# Mutating a minibinder against a DUF3055 protein

The target was a DUF3055 domain-containing protein from Bacillaceae.

Target sequence: MDIHFLSDVTEQAEVRYISMHTETRRYDVAVLTSPRLEEKNEVVFIDLQGPRYTKINKNHIEDSEYLAHAFNVNEYESDEIYEILNQILNN

Starting binder sequence: SVSSSFSPEERIIVKLVAEAIRRARKLRNGADEDEDEPVVVEDGNGIKVIVVNGKVFIIRSASSN

Here is the predicted structure of the unmutated complex.
């Protein structure tokens, strides 16, 4: 008797997507969380317009310079992204 | 080196999630808001992502071995 089991590995994650307009531009972003990311105190922050993404440590949110490089944006935009991240991850 | 690193699997999953979200937003713009309509995206390597109403389900097909 041949019984083949498909390994059904279902992993749940959550995504919060947020669209906003600041004084100068629109942002469409998503924050992906999962149990495996939570074990490392990380989230994945996604710029849906790129798309570009990076891991963000909830305890050490990267500075504006890192964010400008990661998302290929100017200093104003990276400061706005930093503020958005702080608001999203604020507990 | 740059600190933020993704495993190969993580890169696939994040790309699929981003694609699924973009498709979900496009569907909402083209139809009445039906927040329960799932979006399914896969990479052909046995990883499938389903996005439904802000929840993400990551399904991995494993080889029988």
């Amino acid at each position: 008797m041949d019984i083949h089991f498909l390994s059904d590995v279902t992993e749940q994650a959550e995504v919060r997507y947020i669209s906003m307009h600041t004084e100068t531009r629109r942002y469409d972003v998503a924050v992906l969380t999962s149990p495996r990311l939570e074990e490392k105190n990380e989230v994945v922050f996604i710029d849906l317009q790129g798309p570009r993404y990076t891991k963000i440590n909830k305890n050490h949110i990267e500075d504006s310079e890192y964010l400008a490089h990661a998302f290929n944006v100017n200093e104003y935009e990276s400061d706005e992204i930093y503020e958005i991240l702080n608001q999203i991850l604020n507990n | 080196s740059v600190s933020s690193s993704f495993s190969p699997e993580e890169r696939i999953i994040v790309k699929l999630v981003a694609e699924a979200i973009r498709r979900a937003r496009k569907l909402r713009n083209g139809a009445d808001e039906d927040e329960d309509e799932p979006v399914v995206v896969e990479d052909g390597n046995g990883i499938k992502v389903i996005v439904v109403n802000g929840k993400v389900f990551i399904i991995r097909s494993a080889s029988s071995n």

All structures and binding outcomes here were computed predictions, not measurements.

## 1. Phe6Asp, Arg25Tyr, Arg28Val and Phe57Ser

Together, Phe6Asp, Arg25Tyr, Arg28Val and Phe57Ser left the modelled interaction about as strong as in the starting design, which remained the current lead. In the binder's N-terminal loop, Phe6 had rested against target Val44, Tyr53, Thr54 and Lys55, whereas Asp6 formed a salt bridge with that lysine. On the binder's helix, Tyr25 traded a salt bridge to target Asp28 for packing against target Tyr17 and Leu48, while position 28 still had no steady partner. Binder Ser57 hydrogen-bonded to target Gln12 where phenylalanine had packed. Gains and losses may have cancelled.

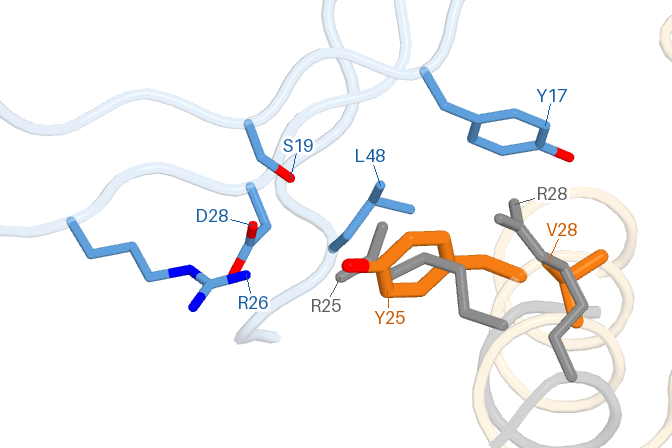
Arg25Tyr and Arg28Val, with old side chains in gray, new ones in orange, and target Tyr17, Arg26, Asp28 and Leu48 in blue. The close-ups each come from a single predicted structure, whose polar contacts are dashed; only those that persist from model to model count as bonds in the text.

## 2. Glu9Asp, Arg25Lys and Ile58Tyr

The modelled interaction became much weaker with Glu9Asp, Arg25Lys and Ile58Tyr, and the mutant was dropped. Binder helix residues Glu9 and Arg25 had formed salt bridges with target Arg36 and Asp28, respectively. Ile58, on the binder's third strand, had paired with the backbone of target Glu11. The mutant could not be placed reliably on the target, so the cause remained unclear.

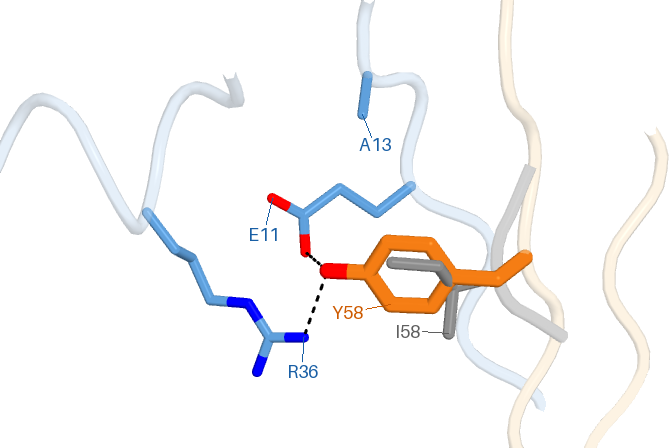
Ile58Tyr with target Glu11, Ala13 and Arg36.

## 3. Ser3Trp, Ile59Tyr and Arg60His

Ser3Trp, Ile59Tyr and Arg60His made little difference to the modelled interaction and were not kept. The binder's loop Trp3 and strand Tyr59 replaced glancing contacts with packing against target Tyr53 and Thr10, respectively. Binder His60, however, lost arginine's backbone hydrogen bond to target Val9 and its salt bridge to target Glu11, possibly offsetting that packing.

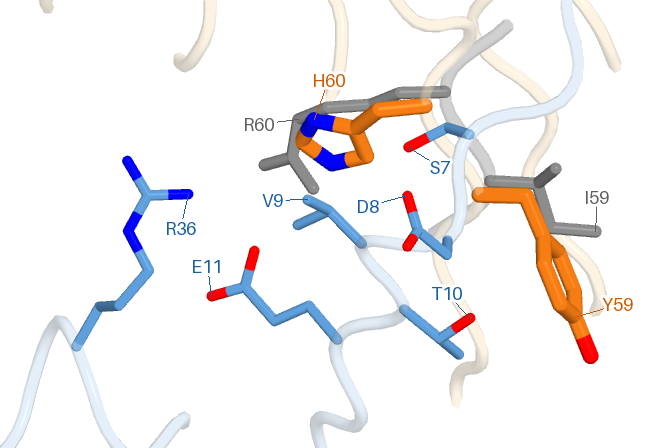
Arg60His and Ile59Tyr with target Val9, Thr10, Glu11 and Arg36.

## 4. Phe6Tyr

Phe6Tyr alone made the modelled interaction far weaker and was discarded. The binder's phenylalanine had lain against target Val44 and Tyr53 through Lys55. An added hydroxyl may have fitted poorly there, but the prediction gave no dependable arrangement in which to check.

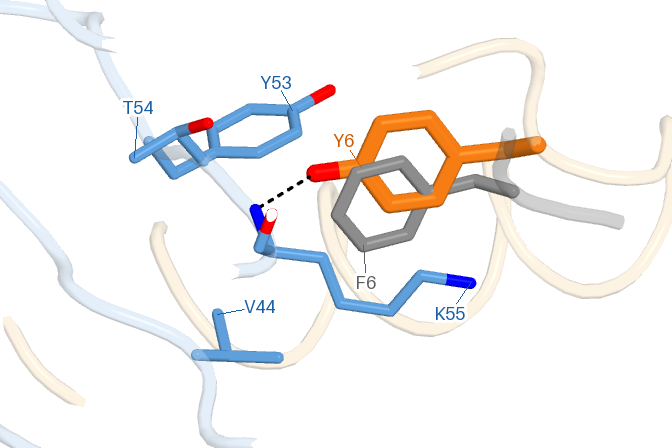
Phe6Tyr with target Val44, Tyr53, Thr54 and Lys55.

## 5. Ser5Gln

With Ser5Gln the modelled interaction grew stronger, and this mutant became the current lead. Ser5, in the binder's N-terminal loop, had hydrogen-bonded to target Lys55 through its own backbone. Glutamine kept that bond, added one to the lysine's backbone and packed against the residue. Its longer polar side chain probably reached a partner that serine could not.

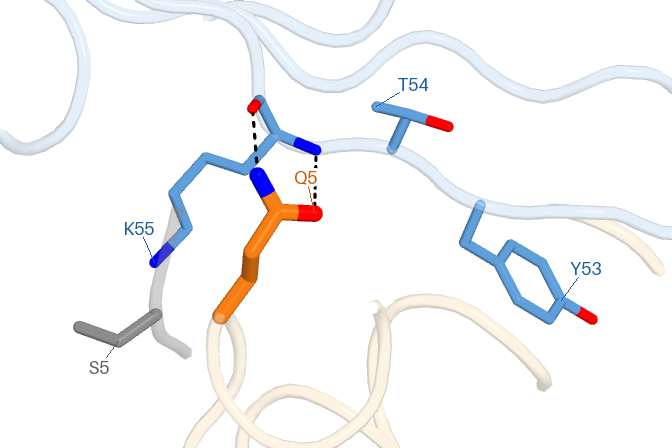
Ser5Gln with target Tyr53, Thr54 and Lys55.

## 6. Phe6Gln

Phe6Gln weakened the modelled interaction sharply, so the current lead kept phenylalanine. No trustworthy complex emerged. Glutamine plausibly supplied neither the ring's packing nor the charge that had let aspartate pair with target Lys55 in mutant 1.

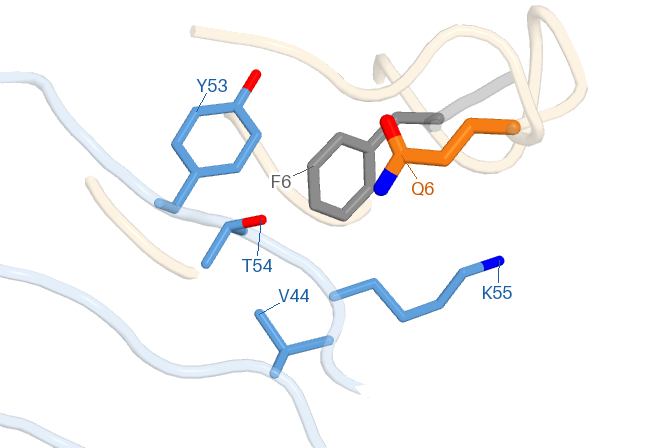
Phe6Gln with target Val44, Tyr53, Thr54 and Lys55.

## 7. Ala24Asn

After Ala24Asn the modelled interaction was essentially unchanged, and the current lead stood. Neither side chain at this binder helix position made lasting contact with the target, which likely explained the indifference.

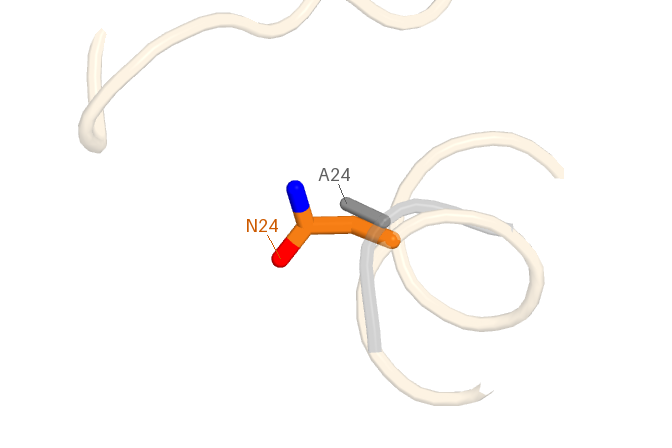
Ala24Asn, with no target residue near enough to draw.

## 8. Lys15Glu, Ile58Val and Arg60Met

Combining Lys15Glu, Ile58Val and Arg60Met gave a weaker modelled interaction, and none was carried forward. Glu15 on the binder's helix added a hydrogen bond to target Tyr53, and both strand positions kept their backbone pairing. Uncharged Met60 lost the binder's salt bridge to target Glu11, while binder Ala18, Arg22 and Val56 each lost some packing. Any of these losses could have contributed.

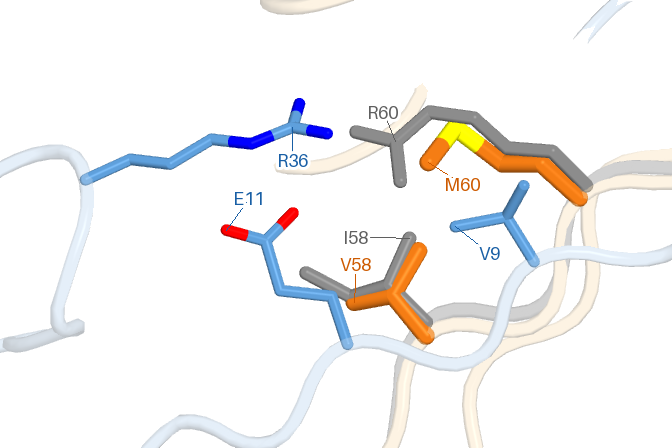
Arg60Met and Ile58Val with target Val9, Glu11 and Arg36.

## 9. Arg25Trp

Arg25Trp strengthened the modelled interaction and joined Ser5Gln in the current lead. The arginine on the binder's helix had packed against and hydrogen-bonded to target Tyr17, but lay near the like charge of target Arg26. Tryptophan spread across target Tyr17, Asp28, Leu48 and Gln49. A broad, neutral ring probably suited this patch by covering more surface without repulsion. The smaller tyrosine had been tried only alongside other mutations.

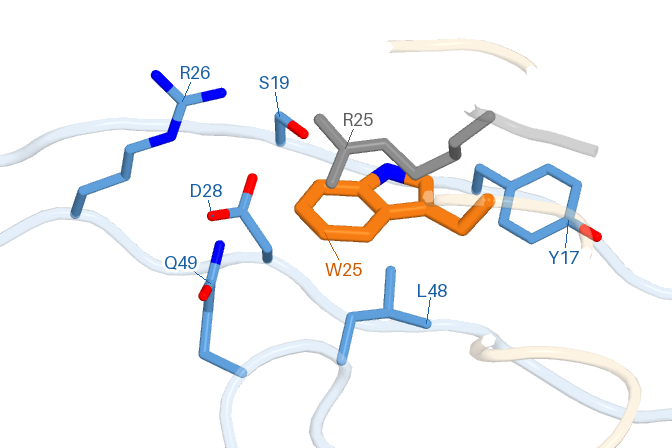
Arg25Trp with target Tyr17, Arg26, Asp28, Leu48 and Gln49.

## 10. Ile21Val

The modelled interaction held roughly level with Ile21Val, leaving the current lead in place. On the binder's helix, valine kept isoleucine's contacts with target Val15 and Tyr17, touched target Ile46 and made a backbone hydrogen bond to the tyrosine. These extra contacts brought no evident benefit.

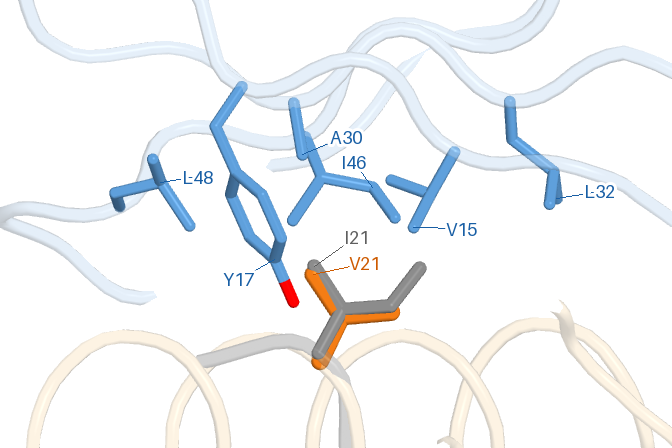
Ile21Val with target Val15, Tyr17 and Ile46.

## 11. Phe6Ile, Gly54Val and Phe57Lys

A far weaker modelled interaction followed Phe6Ile, Gly54Val and Phe57Lys, and the mutant was set aside. The binder lost the rings that had met target Tyr53 through Lys55 and target Gln12, along with a loop glycine paired to the backbone of target Val15. Earlier mutants made the loss of binder Phe6 a suspect, but the placement was too uncertain to interpret.

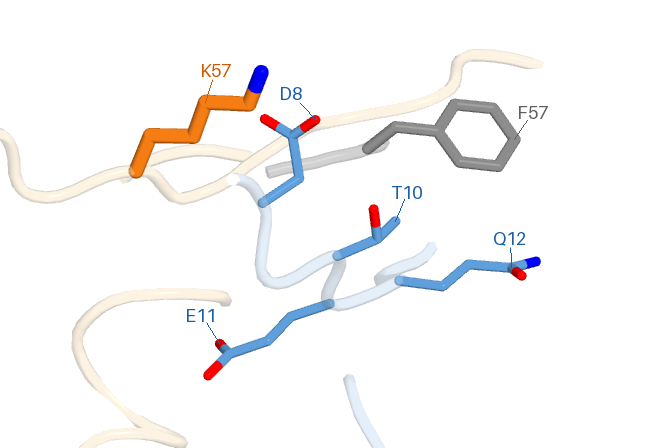
Phe57Lys, overlaid on the earlier design's pose, with target Asp8, Thr10, Glu11 and Gln12.

## 12. Phe57Trp

Phe57Trp produced no appreciable change in the modelled interaction, and the current lead stayed. Either ring on the binder's strand lay against target Gln12, and the larger one found no additional partner.

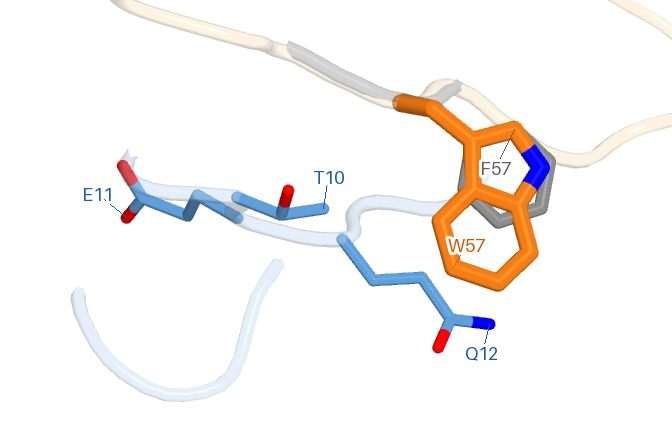
Phe57Trp with target Thr10, Glu11 and Gln12.

## 13. Arg11Met, Ala18Tyr and Arg60Leu

With Arg11Met, Ala18Tyr and Arg60Leu, the modelled interaction got weaker, and all were dropped. Binder position 11 still only grazed target Tyr53, and binder Leu60 kept the backbone bond to target Val9. On the binder's helix, Tyr18 added a hydrogen bond to the backbone of target Gly50. However, binder Gln5 lost hydrogen bonds to target Thr54 and Lys55, and binder Arg22 lost one to target Asp47. The bulky tyrosine may have shifted the helix, though it was never tested alone.

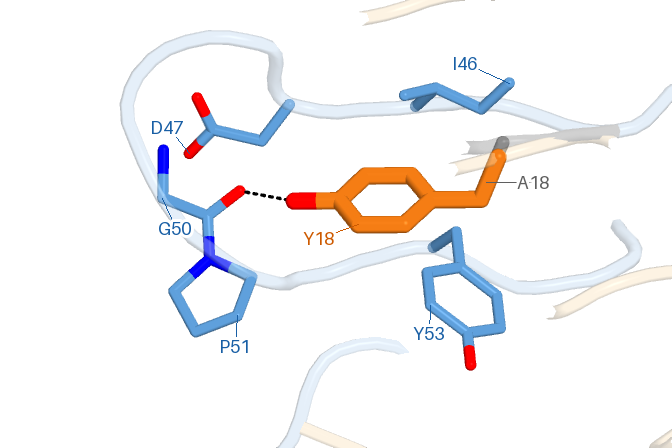
Ala18Tyr with target Ile46, Asp47, Gly50 and Tyr53.

## 14. Gly54Thr, Phe57Trp and Ala62Pro

Gly54Thr, Phe57Trp and Ala62Pro made the modelled interaction stronger, and all entered the current lead. Binder Thr54 preserved glycine's backbone bond to target Val15 and added packing against target Val15 and Tyr17. Binder Pro62 settled against target Phe5 and Ser7, which alanine had merely brushed. Since Phe57Trp alone had been neutral, the gain probably came from one or both of these loop mutations flanking the third strand.

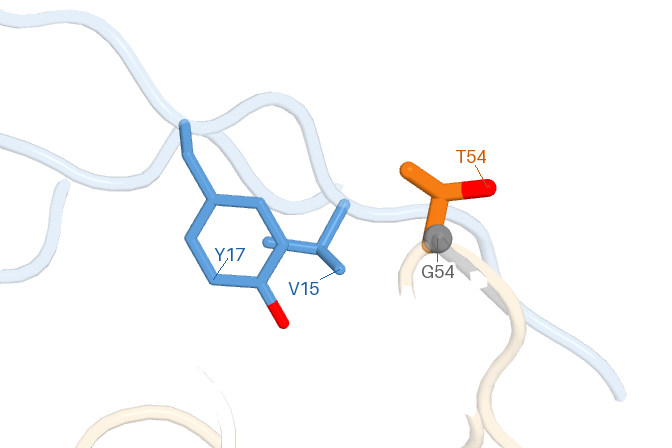
Gly54Thr with target Val15 and Tyr17.

## 15. Val2Asn, Lys15Arg, Ile21Val and Glu35Pro

The mutant carrying Val2Asn, Lys15Arg, Ile21Val and Glu35Pro had a stronger modelled interaction and became the current lead. Binder Ile21 had by now packed only against target Val15, whereas valine also reached target Tyr17 and Ile46. Binder Trp57 gained contact with target Thr10. The binder's Asn2 and Arg15 only skimmed the target, and its Pro35 had no steady contact. With Ile21Val neutral earlier, no single mutation could be credited.

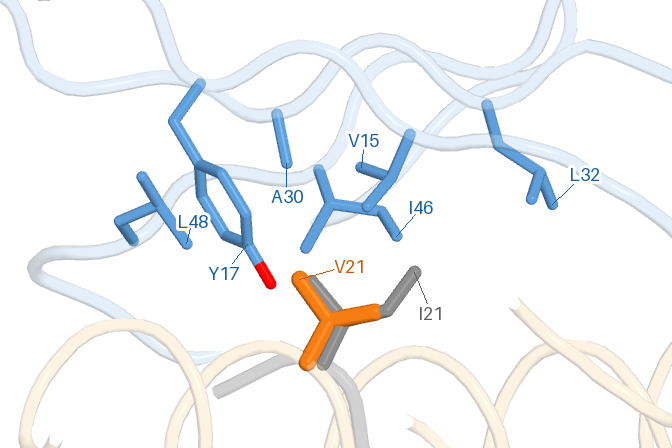
Ile21Val with target Val15, Tyr17, Leu32 and Ile46.

## 16. Ile13Thr

Ile13Thr left the modelled interaction about where it was and was not adopted. Neither residue at this binder helix position engaged the target consistently.

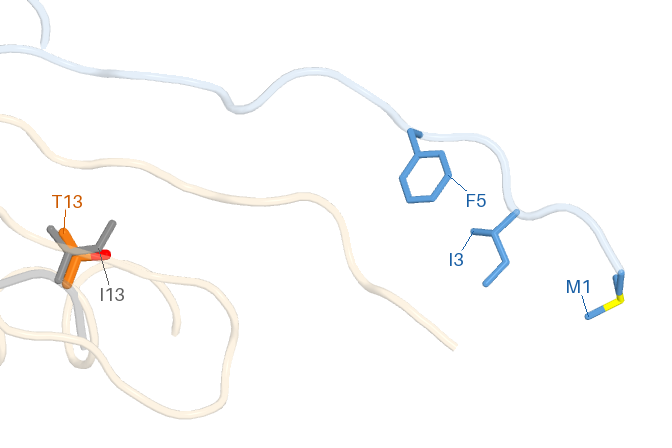
Ile13Thr with target Met1, Ile3 and Phe5.

## The final design

Mutant 15 was the best overall, with a far stronger modelled interaction than the starting design and a confidently predicted interface. It carried Val2Asn, Ser5Gln, Lys15Arg, Ile21Val, Arg25Trp, Glu35Pro, Gly54Thr, Phe57Trp and Ala62Pro.

Final binder sequence: SNSSQFSPEERIIVRLVAEAVRRAWKLRNGADEDPDEPVVVEDGNGIKVIVVNTKVWIIRSPSSN

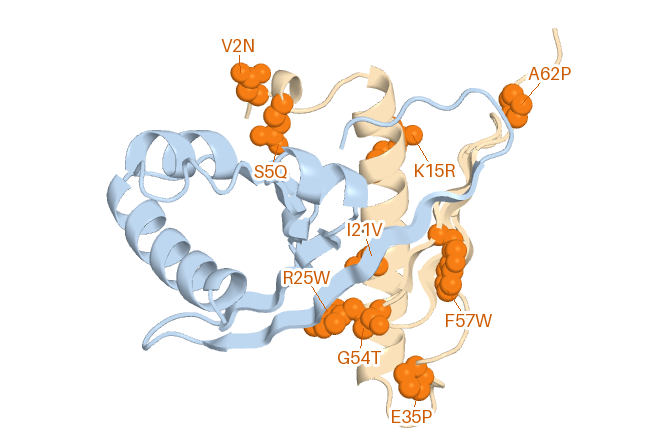
The final complex, with the target in pale blue, the binder in pale orange and side chains that differ from the start as orange spheres.

## What the predictions favored

In the binder's N-terminal loop, the predictions favored glutamine at position 5, hydrogen-bonding to target Thr54 and Lys55, and phenylalanine at 6 for packing. Along the helix, they favored compact hydrophobic residues at 14, 17, 18 and 21, and tryptophan at 25 over target Tyr17 and Leu48. Binder Glu10 paired with target Lys55, and binder Arg22 bonded to the target's backbone around Gly50.

Binder positions 54, 56, 58 and 60 paired through their backbones with target Val15, Ala13, Glu11 and Val9. The favored combination here included threonine at 54, an aromatic ring at 57 and proline at 62.

The predictions argued most clearly against tyrosine or glutamine at binder position 6, where the only tolerated replacement was aspartate, within a combined mutant. More tentatively, they disfavored positive charge near target Arg26, bulk at binder position 18 and hydrophobic replacements for binder Arg60.